User: The target is a Tsi6 domain-containing protein from Pseudomonas, possibly just one domain: MITIRSTQMDALQRERYLKYARRLVPEVQNSCSVMVQAETENTLLEKILLNLQQAEQYGLFEDRHTKVFVECCFLLGADFHLQPDINKVLNSEGLTADMKVFQMLKKIDASFI

The starting antibody Fv is: VH: EVQLQESGPSLVKPSQTLSLTCSVTGDSITRGHWSWIRKFPGNKLEYMGYINSNGGANYHPSLKSRISITRDTSKNQHYLQLSSVTTEDTATYYCANKRFDYWGEGTLVTVSA VL: DIVLTQSPATLSVTPGDSVSLSCRASQSLYGRVHWYQQKSHESPRLLIKYASELQSGIPSRFSGSGSGTDFTLSINSVETEDFGMYFCQQSSLFTTTFGGGTKLEIK

Where do they meet?

Model: On a mostly helical surface that includes Cys72, Leu75, Phe102, Lys106 and Asp109, plus the tail residues Phe112 and Ile113. Antibody residues are labelled heavy or light and numbered sequentially along each chain; unlabelled ones are the target's. All structures and mutation effects here are computed, not measured.

User: Light Arg32 lies against Leu105 and salt-bridges Asp109. Light Tyr50 touches Phe102 and Lys106 and hydrogen-bonds to Asp109. What does light R32K+Y50L do?

Model: It comes out far behind the start in the prediction, with no reliable pose. Lysine keeps the charge, but leucine cannot hydrogen-bond through its side chain. Either mutation could be responsible.

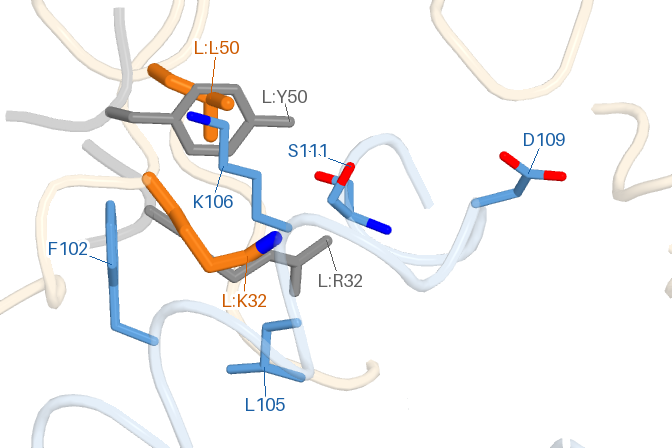
Light R32K+Y50L near Phe102, Leu105, Lys106 and Asp109, with old side chains gray, new ones orange and target residues blue. These views use one predicted model apiece and draw its polar contacts as dashes; a bond that most other predictions lack is treated as absent in the text.

User: Heavy Gly32 grazes Ile113. What about heavy G32Q + light Y50G, which also replaces that tyrosine?

Model: The pair is predicted to impair binding severely, and the placement becomes uncertain. Losing the ring is a plausible cause, though the glutamine may contribute.

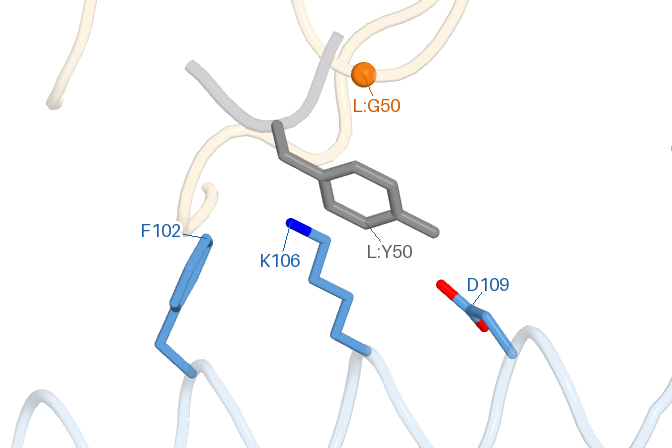
Light Y50G beside Phe102, Lys106 and Asp109.

User: And light Y50L alone, at that same contact with Phe102, Lys106 and Asp109?

Model: It falls far behind in the prediction, again without a dependable pose, so this mutation suffices for a large loss. Tyrosine probably suits the spot because its ring covers nonpolar surface while its hydroxyl reaches Asp109.

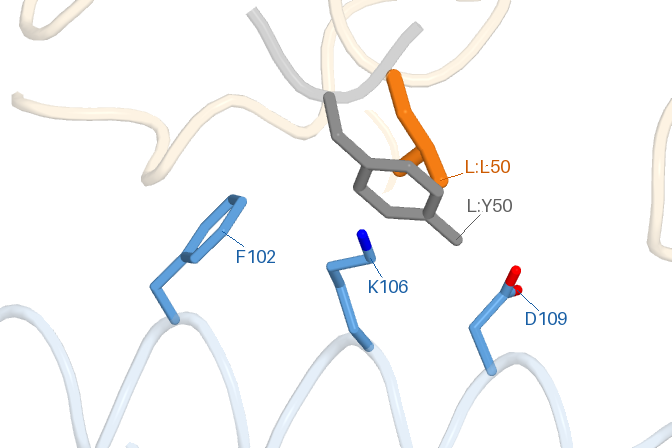
Light Y50L with Phe102, Lys106 and Asp109.

User: Heavy His33 rests against Phe112. How does heavy H33G fare?

Model: Predicted binding is about unchanged. The glycine makes no consistent contact, suggesting that the histidine contributes little. The start remains the incumbent, our best design so far.

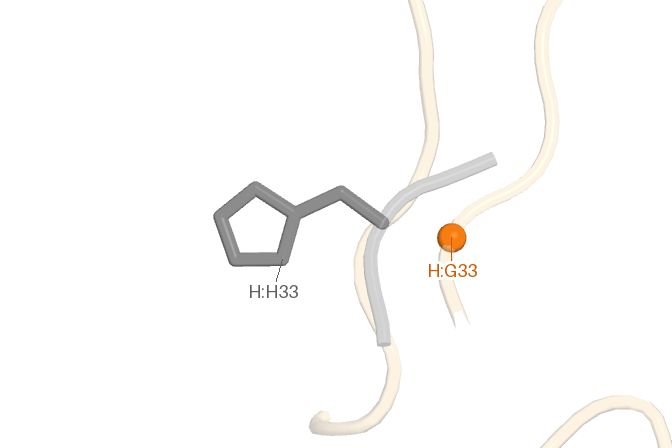
Heavy H33G, with the old binder laid onto the new pose and no target residue close enough to draw.

User: Heavy Arg31 only brushes Ile113. What happens with heavy R31Y?

Model: The candidate comes out level in the prediction. The tyrosine finds no lasting partner, so this side chain seems peripheral.

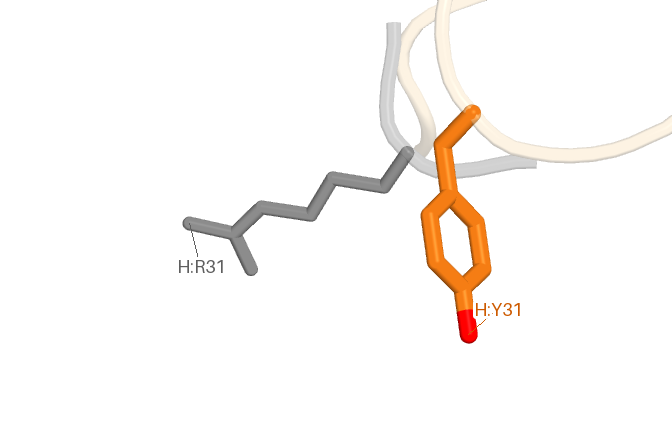
Heavy R31Y, with no target residue near enough to show.

User: Light Glu53 salt-bridges Lys106, and light Phe94 contacts Ser31, Cys32, Glu71 and Leu75. What about light E53L+F94Y?

Model: This is predicted to impair binding greatly, leaving no trustworthy pose. Leucine removes a charge pair and the added hydroxyl may crowd the helices, but the effects cannot be separated.

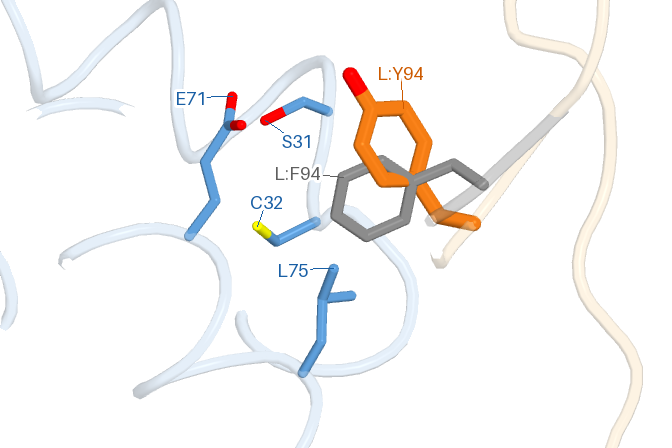
Light F94Y near Ser31, Cys32, Glu71 and Leu75.

User: What does light F94G do at that same patch?

Model: It comes out ahead in the prediction and becomes the incumbent. The glycine only skims Ser31 and Leu75, and the antibody shifts. Heavy Val2 and Asp27 reach Ile113, and heavy Arg31 forms a backbone-to-backbone hydrogen bond with it, while light Tyr30 loses Val68 and Leu105. The bulky ring may have been obstructing a better overall fit.

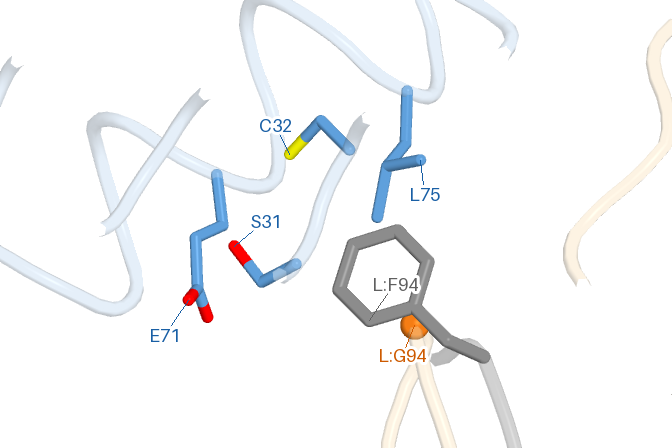
Light F94G with Ser31, Cys32, Glu71 and Leu75.

User: Light Leu93 now sits against Cys72 and Leu75. How about light L93V?

Model: It is predicted to improve binding and is carried forward. Valine keeps both contacts, and heavy Pro61 gains one with Asn30. A beta-branched side chain may fit this nonpolar patch more neatly, though the contacts say little about why.

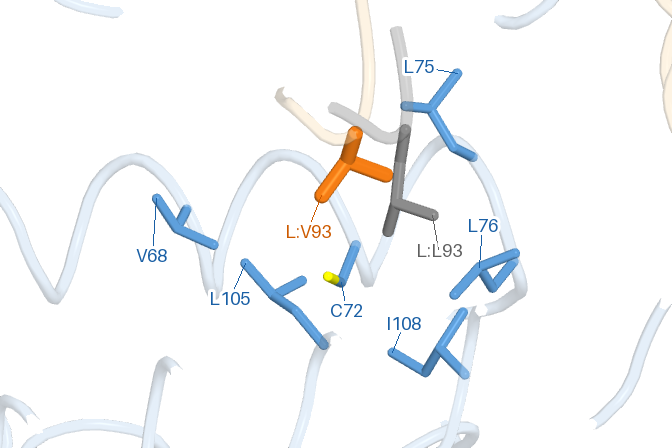
Light L93V among Val68, Cys72, Leu75, Leu76 and Leu105.

User: Heavy Ser28 has a glancing contact with Ile113. What does heavy S28T do?

Model: The prediction shows no real difference, so the incumbent stays. Threonine is just as marginal, its extra methyl apparently finding nothing to fill.

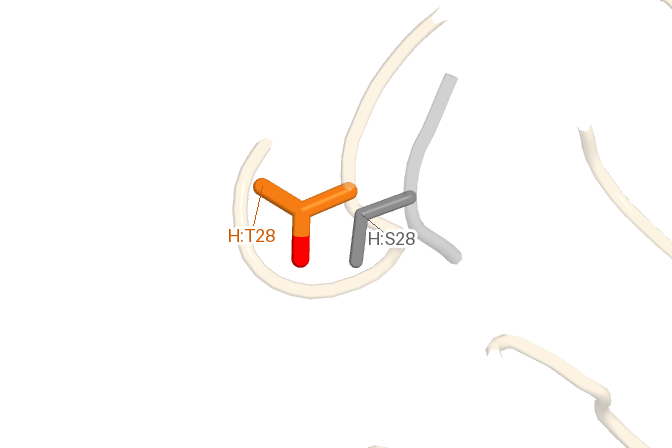
Heavy S28T, with no target residue within drawing range.

User: Heavy Gly32 lightly touches Phe112 and Ile113. What about heavy G32R?

Model: It comes out behind in the prediction. The arginine leans on Ile113, and heavy Lys98 and light Val93 gain contacts with Phe112 and Leu105, respectively. But heavy Asp27 and Arg31 lose Ile113, backbone hydrogen bond included. The long side chain probably disturbs how the loop holds the tail.

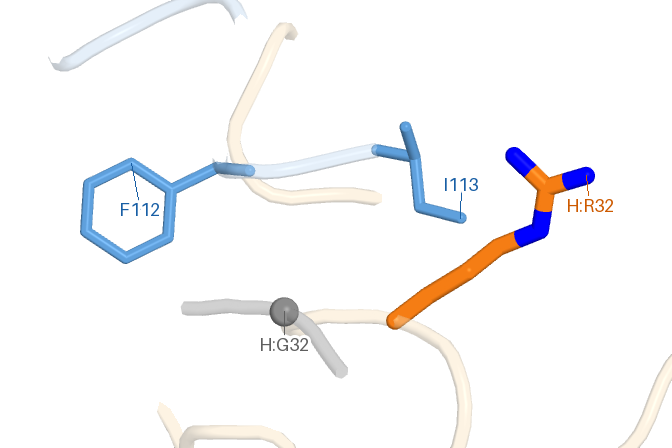
Heavy G32R beside Phe112 and Ile113.

User: Heavy Arg99 hydrogen-bonds to the backbones of Asp109 and Phe112 and touches Ile113. Light Arg32 still meets Leu105 and Asp109. How does heavy R99Q + light R32G fare?

Model: It is predicted to impair binding sharply, with no well-defined pose. Removing two positive charges near Asp109 could explain that, but neither mutation is isolated.

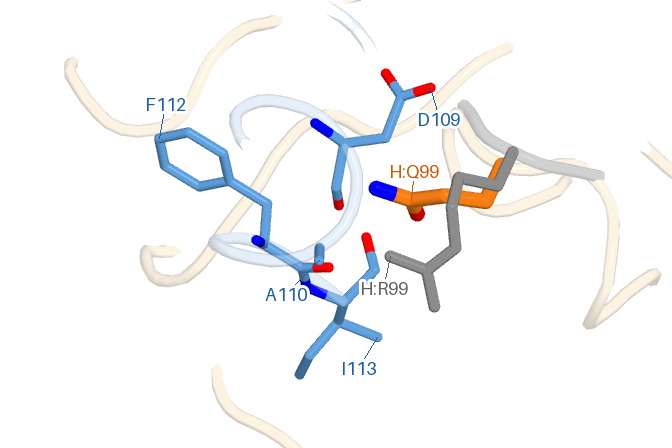
Heavy R99Q laid onto the earlier design's pose, near Asp109, Ala110, Phe112 and Ile113.

User: Heavy Ala57 contacts Val34, and light Gly31 just reaches Phe102. What about heavy A57G + light G31P?

Model: The pair moves ahead in the prediction and becomes the incumbent. The proline nestles against Phe102, while the glycine grazes Val34, Met35 and Leu75. Heavy Asn58 gains hydrogen bonds to Ser33, and heavy Asn97 one to the Ile113 backbone; a few contacts go, including heavy Pro61 with Asn30. Proline may stiffen one loop while glycine lets the other settle, but neither can be credited alone.

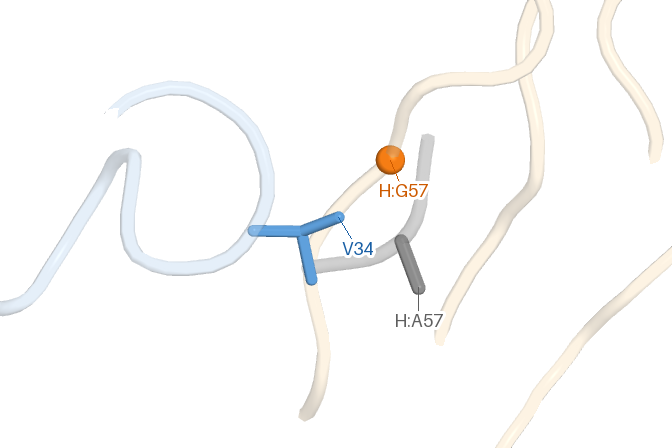
Heavy A57G next to Val34.

User: Light Arg32 now touches Phe102 and Leu105 and salt-bridges Asp109. Light Gly94 skims Ser31 and Leu75. What does light R32N+G94S do?

Model: Together they are predicted to improve binding, and both are kept. The asparagine retains only Phe102, the serine rests on Ser31, and light Tyr30 gains a hydrogen bond to His65. That salt bridge is thus dispensable here, perhaps because heavy Lys98 also pairs with Asp109. Which mutation drives the gain is unresolved.

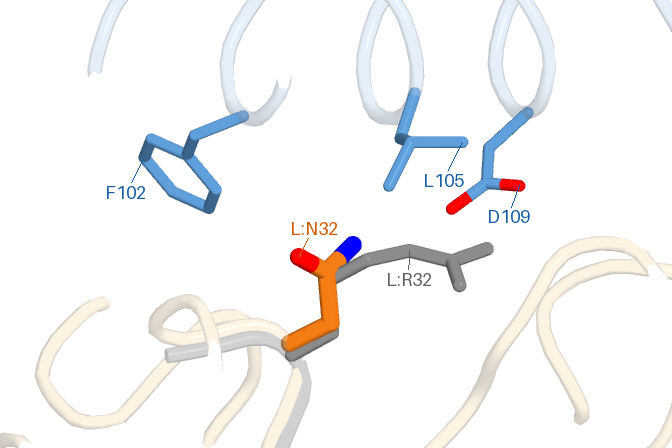
Light R32N with Phe102, Leu105 and Asp109.

User: Light Ser28 brushes Arg64. Light Tyr30 spans Arg64, His65, Asp98, Val101 and Phe102, with that hydrogen bond. How about light S28W+Y30S?

Model: The candidate trails the incumbent in the prediction. Tryptophan covers Arg64 and Asp98, but the serine scarcely reaches Phe102, and heavy Lys98 loses Asp109 and Phe112. Gains at Asn30 and Ile113 accompany this. The new ring probably cannot replace the tyrosine's broad coverage, though the mutations are only seen together.

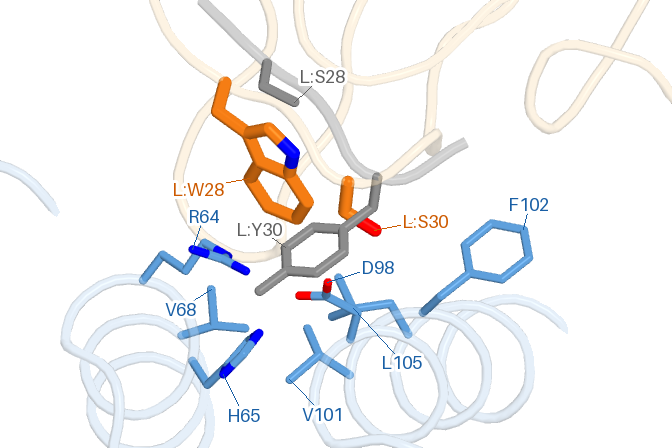
Light S28W+Y30S near Arg64, His65, Asp98, Val101 and Phe102.

User: Light Asn32 touches Phe102, and light Val93 meets Glu71, Cys72 and Leu75. What about light N32S+V93I?

Model: It roughly ties in the prediction, so the incumbent stands. Isoleucine adds Leu76 and light Ser94 hydrogen-bonds to Glu71, while the new serine loosens its contact with Phe102. Gains and losses may cancel, or both swaps may simply be tolerated.

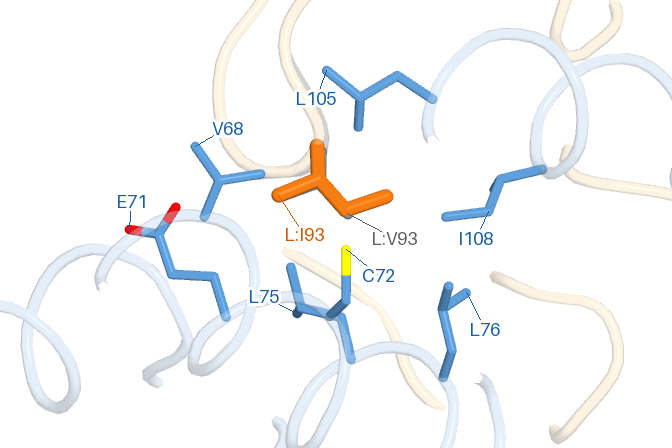
Light V93I among Glu71, Cys72, Leu75 and Leu76.

User: Heavy Asn58 hydrogen-bonds to the Ser31 backbone, and light Tyr50 still meets Phe102, Lys106 and Asp109. How does heavy N58L + light Y50K fare?

Model: It lands far behind in the prediction, without a credible pose. Lysine could pair with Asp109, but it lacks the ring and sits near the like-charged Lys106. Given the earlier light Y50L result, losing tyrosine is the likelier cause, although leucine also removes a hydrogen bond.

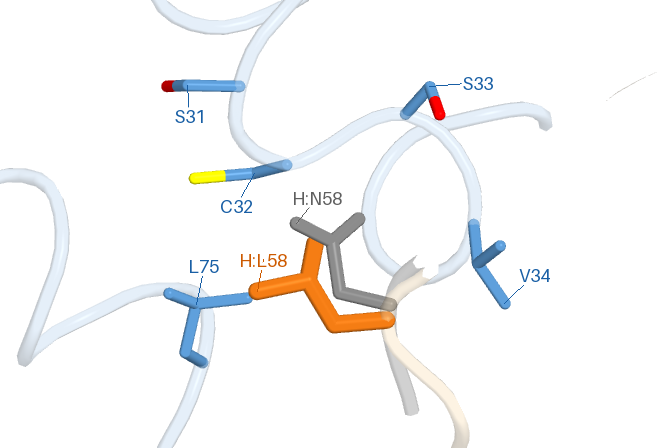
Heavy N58L laid onto the earlier design's pose, near Ser31, Ser33, Val34 and Leu75.

User: Which design is best overall?

Model: The one carrying heavy A57G and light G31P+R32N+L93V+F94S. It comes out far ahead of the start in the prediction, with a confidently modelled interface: VH: EVQLQESGPSLVKPSQTLSLTCSVTGDSITRGHWSWIRKFPGNKLEYMGYINSNGGGNYHPSLKSRISITRDTSKNQHYLQLSSVTTEDTATYYCANKRFDYWGEGTLVTVSA VL: DIVLTQSPATLSVTPGDSVSLSCRASQSLYPNVHWYQQKSHESPRLLIKYASELQSGIPSRFSGSGSGTDFTLSINSVETEDFGMYFCQQSSVSTTTFGGGTKLEIK

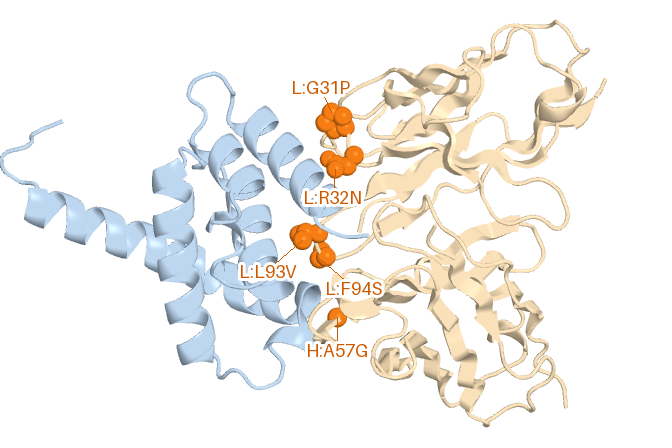
The whole final complex, with the target pale blue, the binder pale orange and side chains that differ from the start as orange spheres.

User: So what does this target want from a binder?

Model: The predictions most clearly favor tyrosine at light 50, covering Phe102 and Lys106 while hydrogen-bonding to Asp109. With evidence only from paired mutations, they also favor light Tyr30 across the patch around His65 and Val101, light Pro31 against Phe102, light Glu53 opposite Lys106, and heavy Arg99 bonding to the backbone near the tail, where heavy Lys98 supplies a counter-charge for Asp109.

Elsewhere they favor compact residues: a beta-branched hydrophobe at light 93 against Cys72 and Leu75, glycine or serine at light 94, and glycine at heavy 32, leaving room for backbone hydrogen bonds to Ile113. Heavy 28, 31 and 33 look tolerant of the swaps tried. They argue against replacing light Tyr50, putting a large ring at light 94, or crowding the target's tail with a long side chain at heavy 32.